The target is a lactococcin 972 family bacteriocin from Bacillales.

Target sequence: MFKFKTIAAGVLALGLLASNSTAFAYSSSGQTFTKSWEKSSTGTNWVINYGFNDLFINEDYTHTKHMTRSHIAQVVNGNGSHADSDKAGNWAGIEVTHKGSTIYYYIK

Starting nanobody binder, numbered sequentially along the chain: EVQLVESGGGLVQPGRSLTLSCAASGFTIKDSPTGWYRQAPGKQRELVAAIKDDGIRYADSVKGRFTISRDNAKNSIYLQMNSLRPEDTALYYCAAKGWRGREVYWGQGTQVTVSS

A model of the two together, with the target as the first chain:
């Protein structure tokens, strides 16, 4: 049984079947894809930065860090699900060409 | 160490062409979004052209006149600038986005001056 943490507006925490695992979900609700923006959220030992980047090609991105566990940064957009993982203490990051009107971002 | 080194700027007459080159070291250029920015005196730095494996983007003001290209074997990008106008006068920067990072790497800039 997973323990969920509910985060601020545009946020959905999802549980996994694996015990002691927690995933947090965020969405692009309220955002446009015409200028760069970034949002951040934190937990006890982790951070997620997610958003939209127009510096070069338009991209949707998720960057995560977890100080005590390996973790996954995930973006789900109009081109599907995209993820990157890394070890405790390292940043994981995924940046993909933007597509779609509602984008979802996860730390797992 | 990441480095971006621009070359090819100069003084040219309106209607003429120039090719800018940018050699990258310290990272593999095909793995990152890269491109060209420019800044005229008193103006904000603006994107001119960008390239990544699955796309190319141009500013509206240069569309149809400028062409960005990439040579992965030379770890370099290029900007072919045709039909140059006085308003294209600016310091042109090569730029690249850091992999998994939140950084943008900038070159030193190469000056392009279009004047009769």
């Amino acid at each position: 049984m997973f323990k969920f943490k509910t985060i601020a507006a545009g946020v959905l925490a999802l549980g996994l079947l694996a015990s002691n695992s927690t995933a947090f979900a965020y969405s692009s609700s309220g955002q446009t894809f015409t200028k760069s923006w970034e949002k951040s959220s934190t937990g006890t030992n982790w951070v997620i930065n997610y958003g939209f980047n127009d510096l070069f090609i338009n991209e949707d991105y998720t960057h995560t860090k977890h100080m005590t566990r390996s973790h996954i940064a995930q973006v789900v957009n109009g081109n599907g699900s995209h993820a990157d993982s890394d070890k405790a203490g390292n940043w994981a990051g995924i940046e993909v060409t933007h597509k779609g009107s509602t984008i979802y971002y996860y730390i797992k | 160490e990441v480095q971006l080194v621009e070359s090819g700027g100069g003084l040219v007459q309106p209607g003429r062409s120039l090719t800018l080159s940018c050699a990258a070291s310290g990272f593999t250029i095909k793995d990152s979004p890269t491109g060209w920015y420019r800044q005229a005196p008193g103006k904000q730095r603006e994107l001119v052209a960008a390239i990544k494996d699955d796309g190319i983007r141009y500013a509206d003001s240069v569309k149809g006149r400028f062409t960005i290209s990439r040579d992965n074997a030379k770890n370099s990008i290029y900007l072919q600038m045709n039909s140059l106008r006085p308003e294209d006068t600016a310091l042109y920067y090569c730029a690249a986005k850091g992999w998994r990072g939140r950084e943008v790497y900038w070159g030193q800039g190469t000056q392009v001056t279009v004047s009769s």

All structures and effects on binding described here are computed predictions, not measurements.

## Round 1: A50Y, G55K, G101T

The binder's Ala50 rests against target Phe56, while its Gly55 grazes target Ile57 and its Gly101 grazes target His63 and Glu95. What happens when A50Y, G55K and G101T enlarge all three?

The variant ranks far worse than the starting design, which remains the baseline. No reliable pose emerges, so crowding is only a guess at the cause.

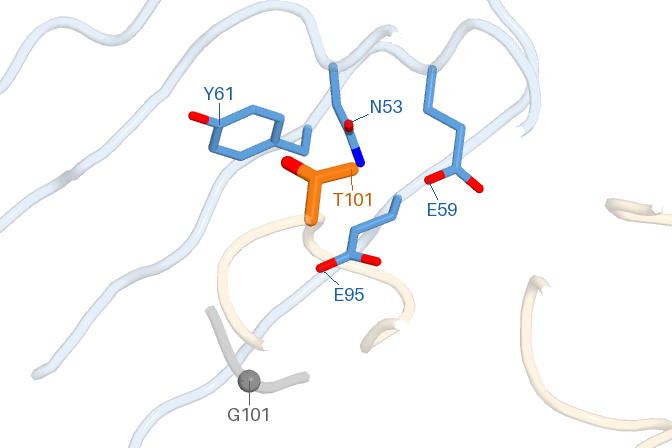
G101T laid onto the earlier pose near target Asn53, Glu59, Tyr61 and Glu95, with the old residue gray, the new one orange and target residues blue. Throughout, dashed lines are the polar contacts of just the one model drawn; the text follows the consensus of the predictions, so the two can differ.

## Round 2: P33V, G35H

In the binder's CDR1 loop, Pro33 lies against target Phe56 and Gly35 just reaches it. Do P33V and G35H make a difference?

The ranking hardly moves, and the baseline stays. The binder adopts a different pose, with His35 skimming target Leu55 and Glu95. Val33 still meets target Phe56, perhaps standing in for proline's nonpolar ring.

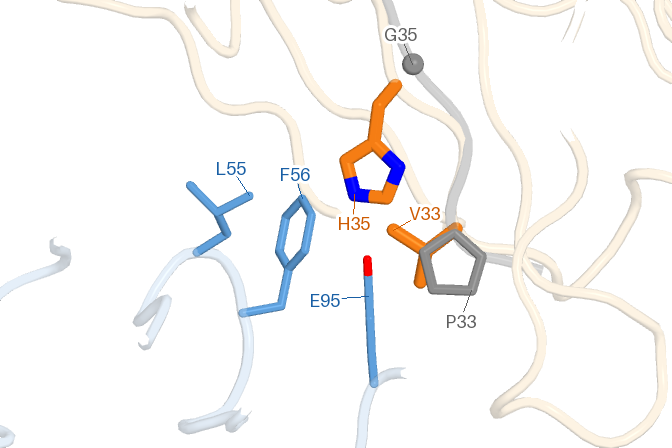
P33V and G35H near target Leu55, Phe56 and Glu95, with the old binder laid onto the new pose.

## Round 3: T34V, G55N

Binder Thr34 and Gly55 only brush target Phe56 and Ile57, respectively. How do T34V and G55N fare?

The pair outperforms in silico and becomes the baseline. Val34 remains marginal, but Asn55 settles against target Ile57 and Thr97 and hydrogen-bonds to the latter. Reaching a surface that glycine leaves bare may explain the gain.

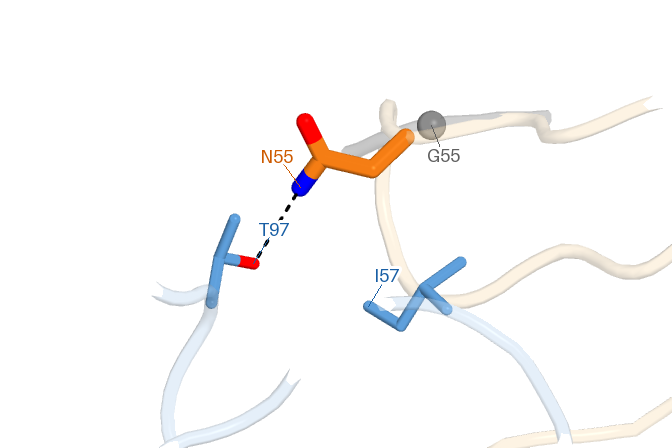
G55N beside target Ile57 and Thr97.

## Round 4: K52F, N55I, R57L

In CDR2, Lys52 forms a salt bridge with target Glu59, Asn55 bonds to target Thr97, and Arg57 bonds to the backbone of target Asp54 and Phe56. All touch target Ile57. What do the hydrophobic K52F, N55I and R57L do?

They rank worse and are dropped. The pose shifts: Phe52 keeps target Ile57, but Ile55 loses steady contact and Leu57 scarcely reaches the target. These side chains cannot replace the lost polar bonds, a likely cost.

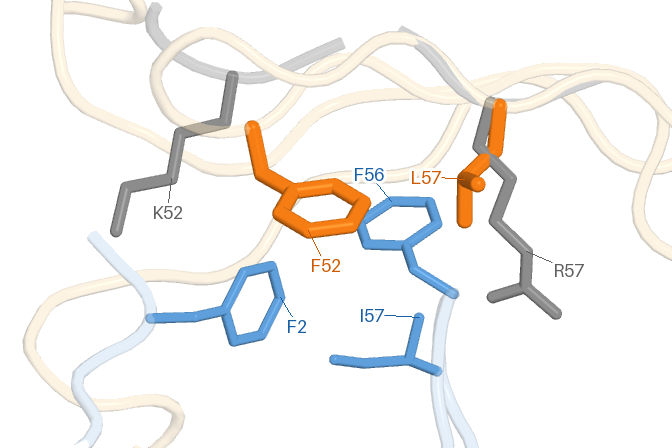
K52F and R57L near target Phe56 and Ile57, with the old binder laid onto the new pose.

## Round 5: P33A, A96D

Target Phe56 sits against binder Pro33 and at the edge of binder Ala96's reach. Where do P33A and A96D leave the design?

It underperforms in silico, so neither is kept. Ala33 and Asp96 touch the target much as their predecessors do. An added negative charge may suit this acidic site poorly, but the contacts do not settle the cause.

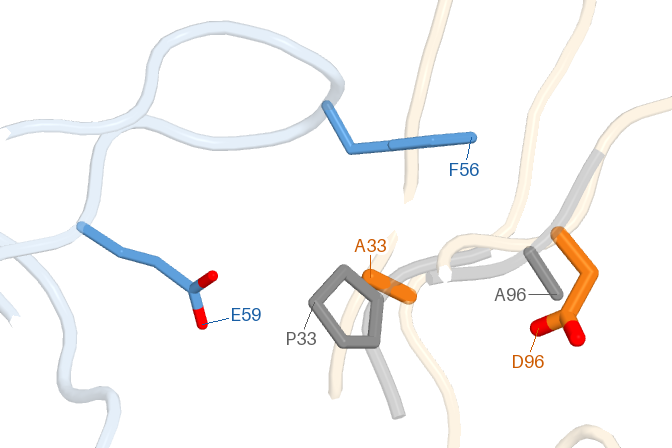
P33A and A96D with target Phe56 and Glu59.

## Round 6: K97R, G98L

In CDR3, Lys97 leans on target Phe56 and pairs with target Glu95, while Gly98 has no lasting contact. What follows from K97R and G98L?

The result is about level, leaving the baseline unchanged. Arg97 keeps target Phe56 and moves its salt bridge to target Glu59, apparently an even trade. Leu98 finds no steady partner.

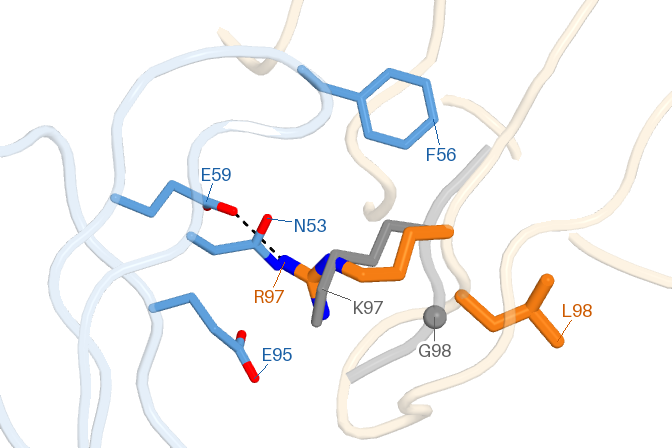
K97R and G98L with target Asn53, Phe56, Glu59 and Glu95.

## Round 7: R57N, W99K

Binder Arg57 touches target Ile57 and bonds to the target backbone at Asp54 and Phe56, while binder Trp99 covers target Gly93. How much do R57N and W99K matter?

The variant ranks about the same and is set aside. Asn57 retains only the bond to target Phe56, and Lys99 makes no steady contact, suggesting that the lost interactions contribute little here.

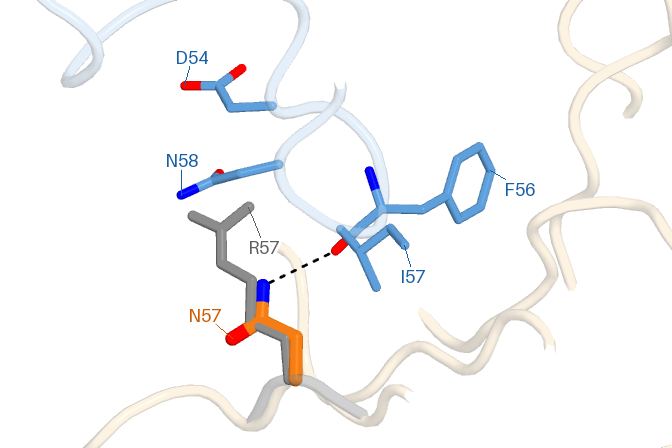
R57N beside target Asp54, Phe56, Ile57 and Asn58.

## Round 8: V34T, K97R

Binder Val34 grazes target Phe56, and binder Lys97 touches that ring while pairing with target Glu95. What if the reversion V34T accompanies K97R?

It is roughly a tie, and the baseline holds. Thr34 stays peripheral, and Arg97 again switches to target Glu59. This hints that Asn55 matters more than Val34 in round 3.

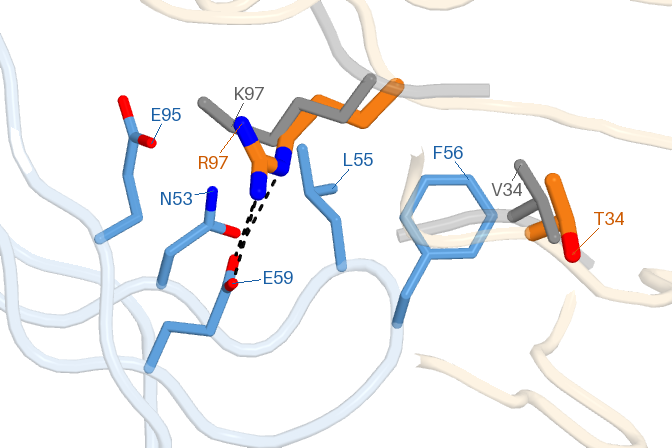
K97R and V34T near target Phe56, Glu59 and Glu95.

## Round 9: K52W, W99L, R102T

The binder's Lys52 and Arg102 form salt bridges with target Glu59 and Glu38, respectively, and its Trp99 rests on target Gly93. How does it respond to K52W, W99L and R102T?

It underperforms by a wide margin in silico, and the set is discarded. There is no dependable pose to inspect, though removing positive partners of the target's acids is a plausible cause.

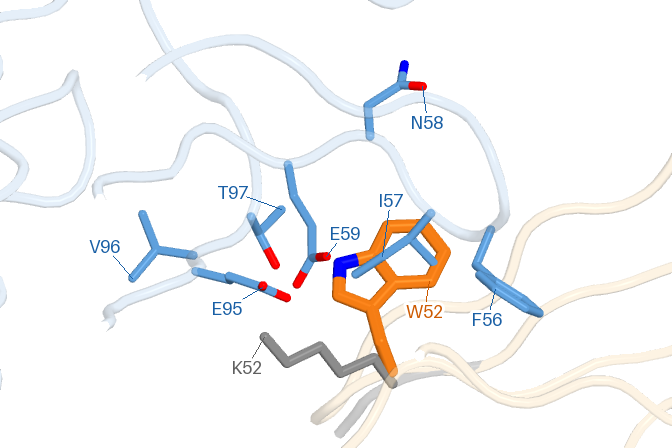
K52W laid onto the earlier pose near target Ile57, Glu59 and Glu95.

## Round 10: N55V, K97R, R100K

Binder Asn55 meets target Ile57 and Thr97, binder Lys97 meets target Phe56 and Glu95, and binder Arg100 bonds to the backbone of target Trp91. What comes of N55V, K97R and R100K, which preserve the charges?

This combination ranks better and becomes the baseline. Val55 keeps only target Ile57, while Arg97 bridges both target Glu59 and Glu95. Lys100 pairs with target Asp84 and Asp86, lies along target Trp91, Ala92 and Gly93, and bonds through its backbone to target His63 and Glu95. Slimmer lysine may seat the loop better, although its effect is not isolated.

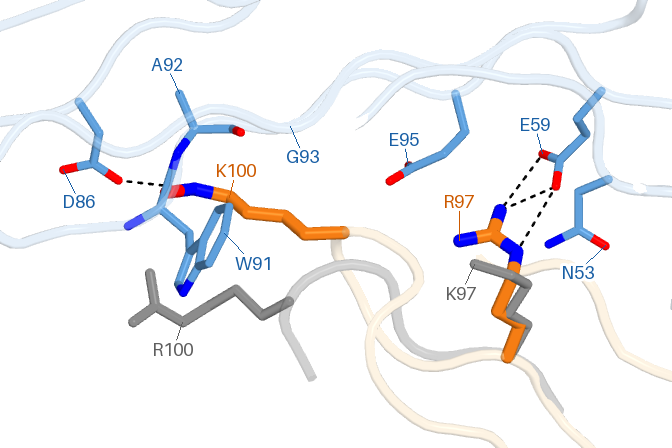
R100K and K97R among target Glu59, Asp86, Trp91, Ala92, Gly93 and Glu95.

## Round 11: K52W, A96L

Binder Lys52 touches target Ile57, pairs with target Glu59 and bonds to the backbone of target Glu95. Binder Ala96 skims target Phe56. What is the effect of the bulkier K52W and A96L?

The design ranks worse, and the baseline stands. Trp52 lies against all three of lysine's partners, while Leu96 remains marginal. Packing probably cannot repay the missing salt bridge and hydrogen bond.

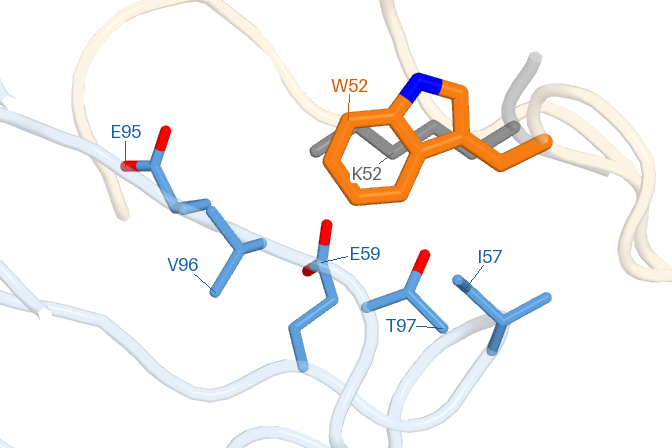
K52W with target Ile57, Glu59 and Glu95.

## Round 12: K52N, R102P

Binder Lys52 has those same partners, while binder Arg102 now only brushes target Glu38, Asn49 and His63. How about a small polar residue, K52N, together with R102P?

The pair ranks far worse and is dropped. Asn52 keeps only target Ile57, Pro102 grazes target His63, and binder Arg97 also loses its bridge to target Glu59. Leaving that acid unpaired is probably costly, and proline may distort CDR3 too.

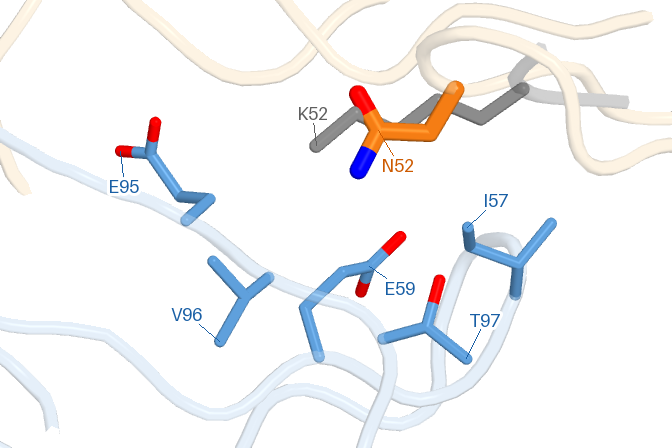
K52N near target Ile57, Glu59 and Glu95.

## Round 13: P33N, K100N

Binder Pro33 rests on target Phe56, and binder Lys100 runs along target Trp91 to Gly93 to reach target Asp84 and Asp86. What do P33N and K100N bring?

They underperform in silico and are not kept. Asn33 adds hydrogen bonds to target Glu59 and the backbone of target Ile57, but Asn100 retains only a bond from its backbone to target His63. Losing lysine's reach and charge seems to outweigh the additions.

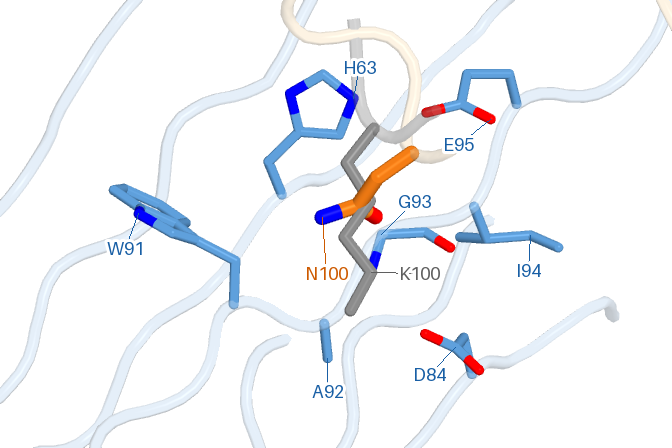
K100N near target His63, Asp84, Trp91 and Gly93.

## Round 14: P33A, W99R

Binder Pro33 still meets target Phe56, while binder Trp99 only skirts target Asp84, Trp91, Gly93 and Glu95. Which way do P33A and W99R move the ranking?

The variant ranks better and takes over as the baseline. Ala33 preserves the contact with target Phe56. Arg99 bonds to the backbone of target Gly93 and pairs with target Glu95, while binder Arg97 leaves that acid and gains target Asn53 and Tyr61. The arginines may benefit from dividing the glutamates between them, though Ala33 could also contribute.

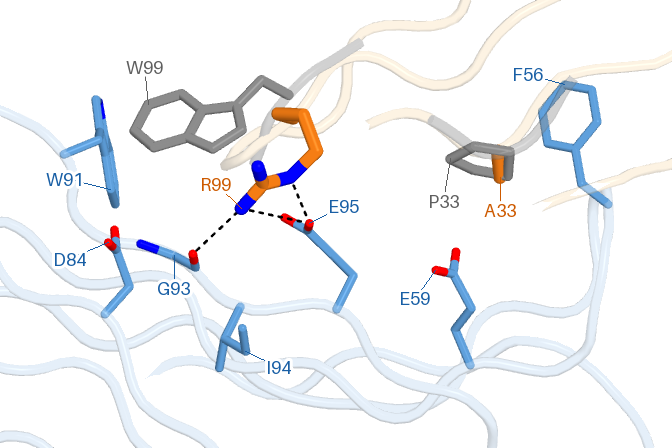
W99R and P33A with target Phe56, Glu59, Gly93 and Glu95.

## Round 15: R97Y, K100L

Binder Arg97 now touches target Asn53, Phe56 and Tyr61 and pairs with target Glu59, while binder Lys100 pairs with target Asp84 and Asp86. How do the uncharged R97Y and K100L compare?

They underperform heavily in silico and are discarded. Tyr97 hydrogen-bonds to target Asn53 and meets target Leu55 and Phe56, and Leu100 rests on target Trp91. Neither can form a salt bridge, which likely explains the fall.

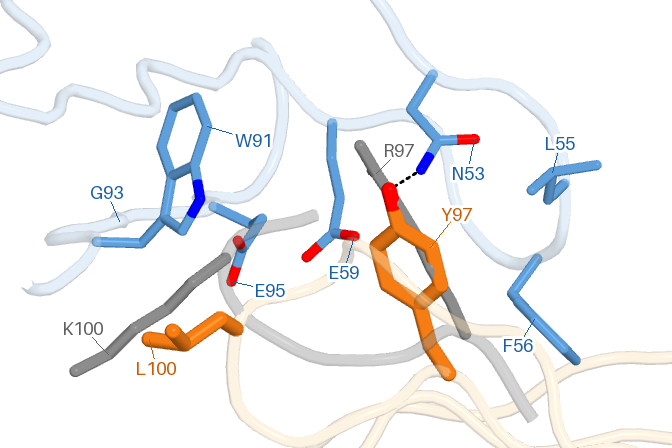
K100L and R97Y near target Asn53, Phe56, Glu59 and Trp91.

## Round 16: V34M, V55Q, K100L

Binder Val34 grazes target Phe56, binder Val55 touches target Ile57, and binder Lys100 holds the target's aspartate pair. With binder Arg97 intact, what do V34M, V55Q and K100L yield?

The ranking is far worse, so the baseline stays. Met34 remains marginal and Gln55 adds target Thr97. Leu100 touches target Trp91 and Gly93 but leaves the aspartates unpaired, a loss shared with round 15 and the likeliest cause.

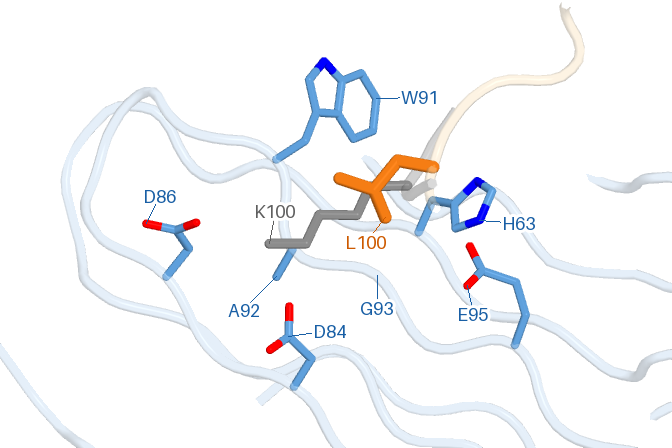
K100L with target Asp84, Asp86, Trp91 and Gly93.

## Round 17: I51Y, R97H

Binder Ile51 scarcely reaches target Ile57, whereas binder Arg97 engages target Asn53, Phe56, Glu59 and Tyr61. What happens with I51Y and R97H?

The variant ranks far worse and is set aside. Tyr51 has no steady contact. His97 bonds to target Asn53 and keeps target Phe56, but is probably too short and too weakly charged to pair with target Glu59. Tyr51 might also disturb the binder's fold.

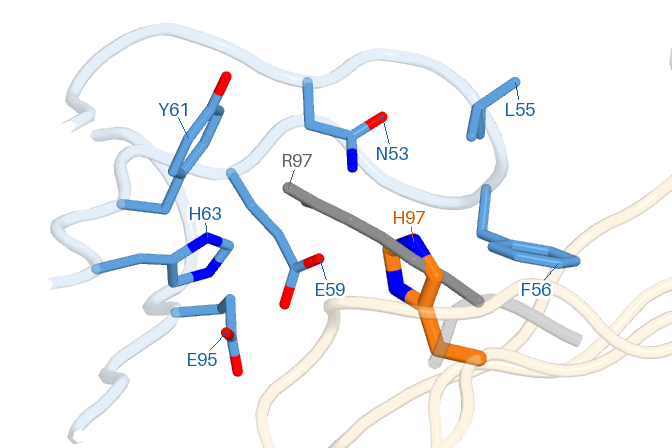
R97H among target Asn53, Phe56, Glu59 and Tyr61.

## Round 18: A33V, G35Q, R102Y

The binder's Ala33 touches target Phe56, its Gly35 grazes that ring, and its Arg102 pairs with target Glu38. Where do A33V, G35Q and R102Y lead?

They underperform in silico and are dropped. In a different pose, Val33 keeps target Phe56 and Gln35 skims target Leu55 and Glu95. Tyr102 lies against target His82 and Ile94 to Val96, apparently without repaying the lost salt bridge. Round 2 also changes pose, so Val33 or added bulk at binder position 35 may drive the movement.

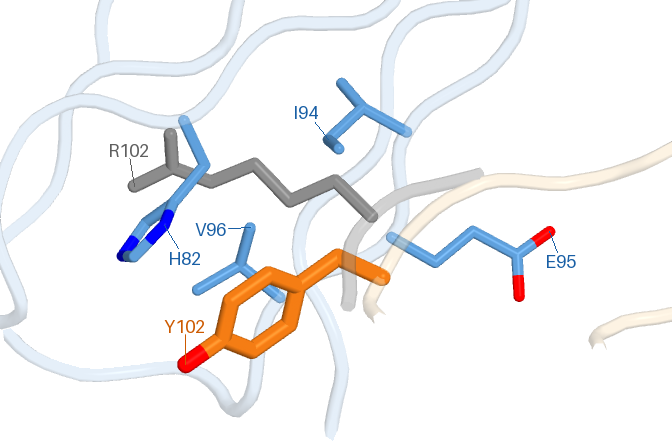
R102Y with target His82, Ile94, Glu95 and Val96, with the old binder laid onto the new pose.

## Round 19: V34T, R97K, R99W

Binder Val34 brushes target Phe56, while binder Arg97 and Arg99 pair with target Glu59 and Glu95, respectively. What if V34T, R97K and R99W restore the starting residues?

The design ranks worse, and the baseline holds. Thr34 stays marginal and Lys97 keeps target Phe56 and Glu59, but Trp99 has no steady partner, and binder Lys100 loses packing against target Trp91 and its bond to target Glu95. With round 14, this suggests that Arg99 helps seat the loop.

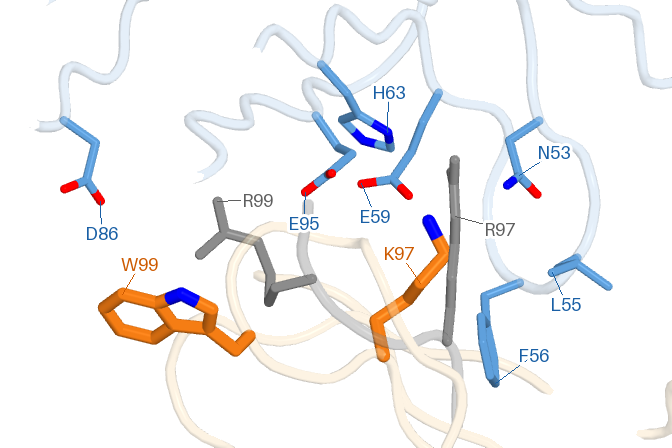
R97K and R99W near target Phe56, Glu59 and Glu95.

## What the predictions favor

The best design comes from round 14. It carries P33A, T34V, G55V, K97R, W99R and R100K, ranks far better than the start, and has a confidently predicted interface.

Final sequence: EVQLVESGGGLVQPGRSLTLSCAASGFTIKDSAVGWYRQAPGKQRELVAAIKDDVIRYADSVKGRFTISRDNAKNSIYLQMNSLRPEDTALYYCAARGRKGREVYWGQGTQVTVSS

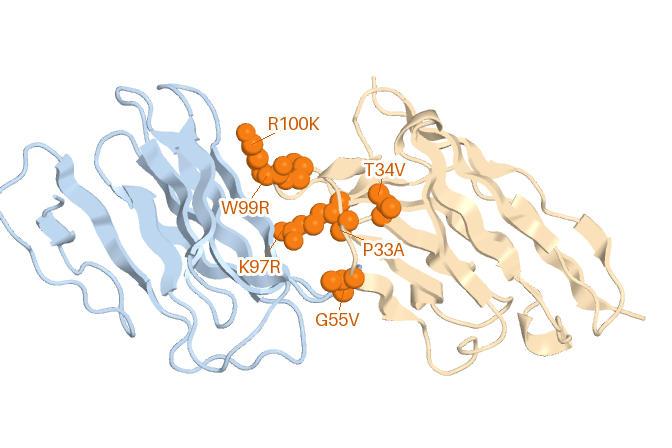
The final complex, with the target pale blue, the binder pale orange and side chains that differ from the start as orange spheres.

The predictions favor a largely nonpolar cradle for target Phe56, built from binder Ala33, Tyr37, Ala50, Ala95 and Val104. Beside it, binder Val55 covers target Ile57, and binder Arg57 bonds to the target backbone, a job asparagine also appears able to do.

Around this cradle, they favor long, positive side chains that reach the target's acids: binder Lys52 and Arg97 for target Glu59, binder Arg99 for target Glu95, binder Lys100 for target Asp84 and Asp86, and binder Arg102 for target Glu38.

Because substitutions are always tested in groups, these individual roles remain inferences. Still, every variant that removes the charge at binder position 52, 97, 100 or 102 ranks worse, even when it adds packing or hydrogen bonds. The predictions favor avoiding those trades and, more tentatively, keeping binder positions 35, 50, 96 and 101 small.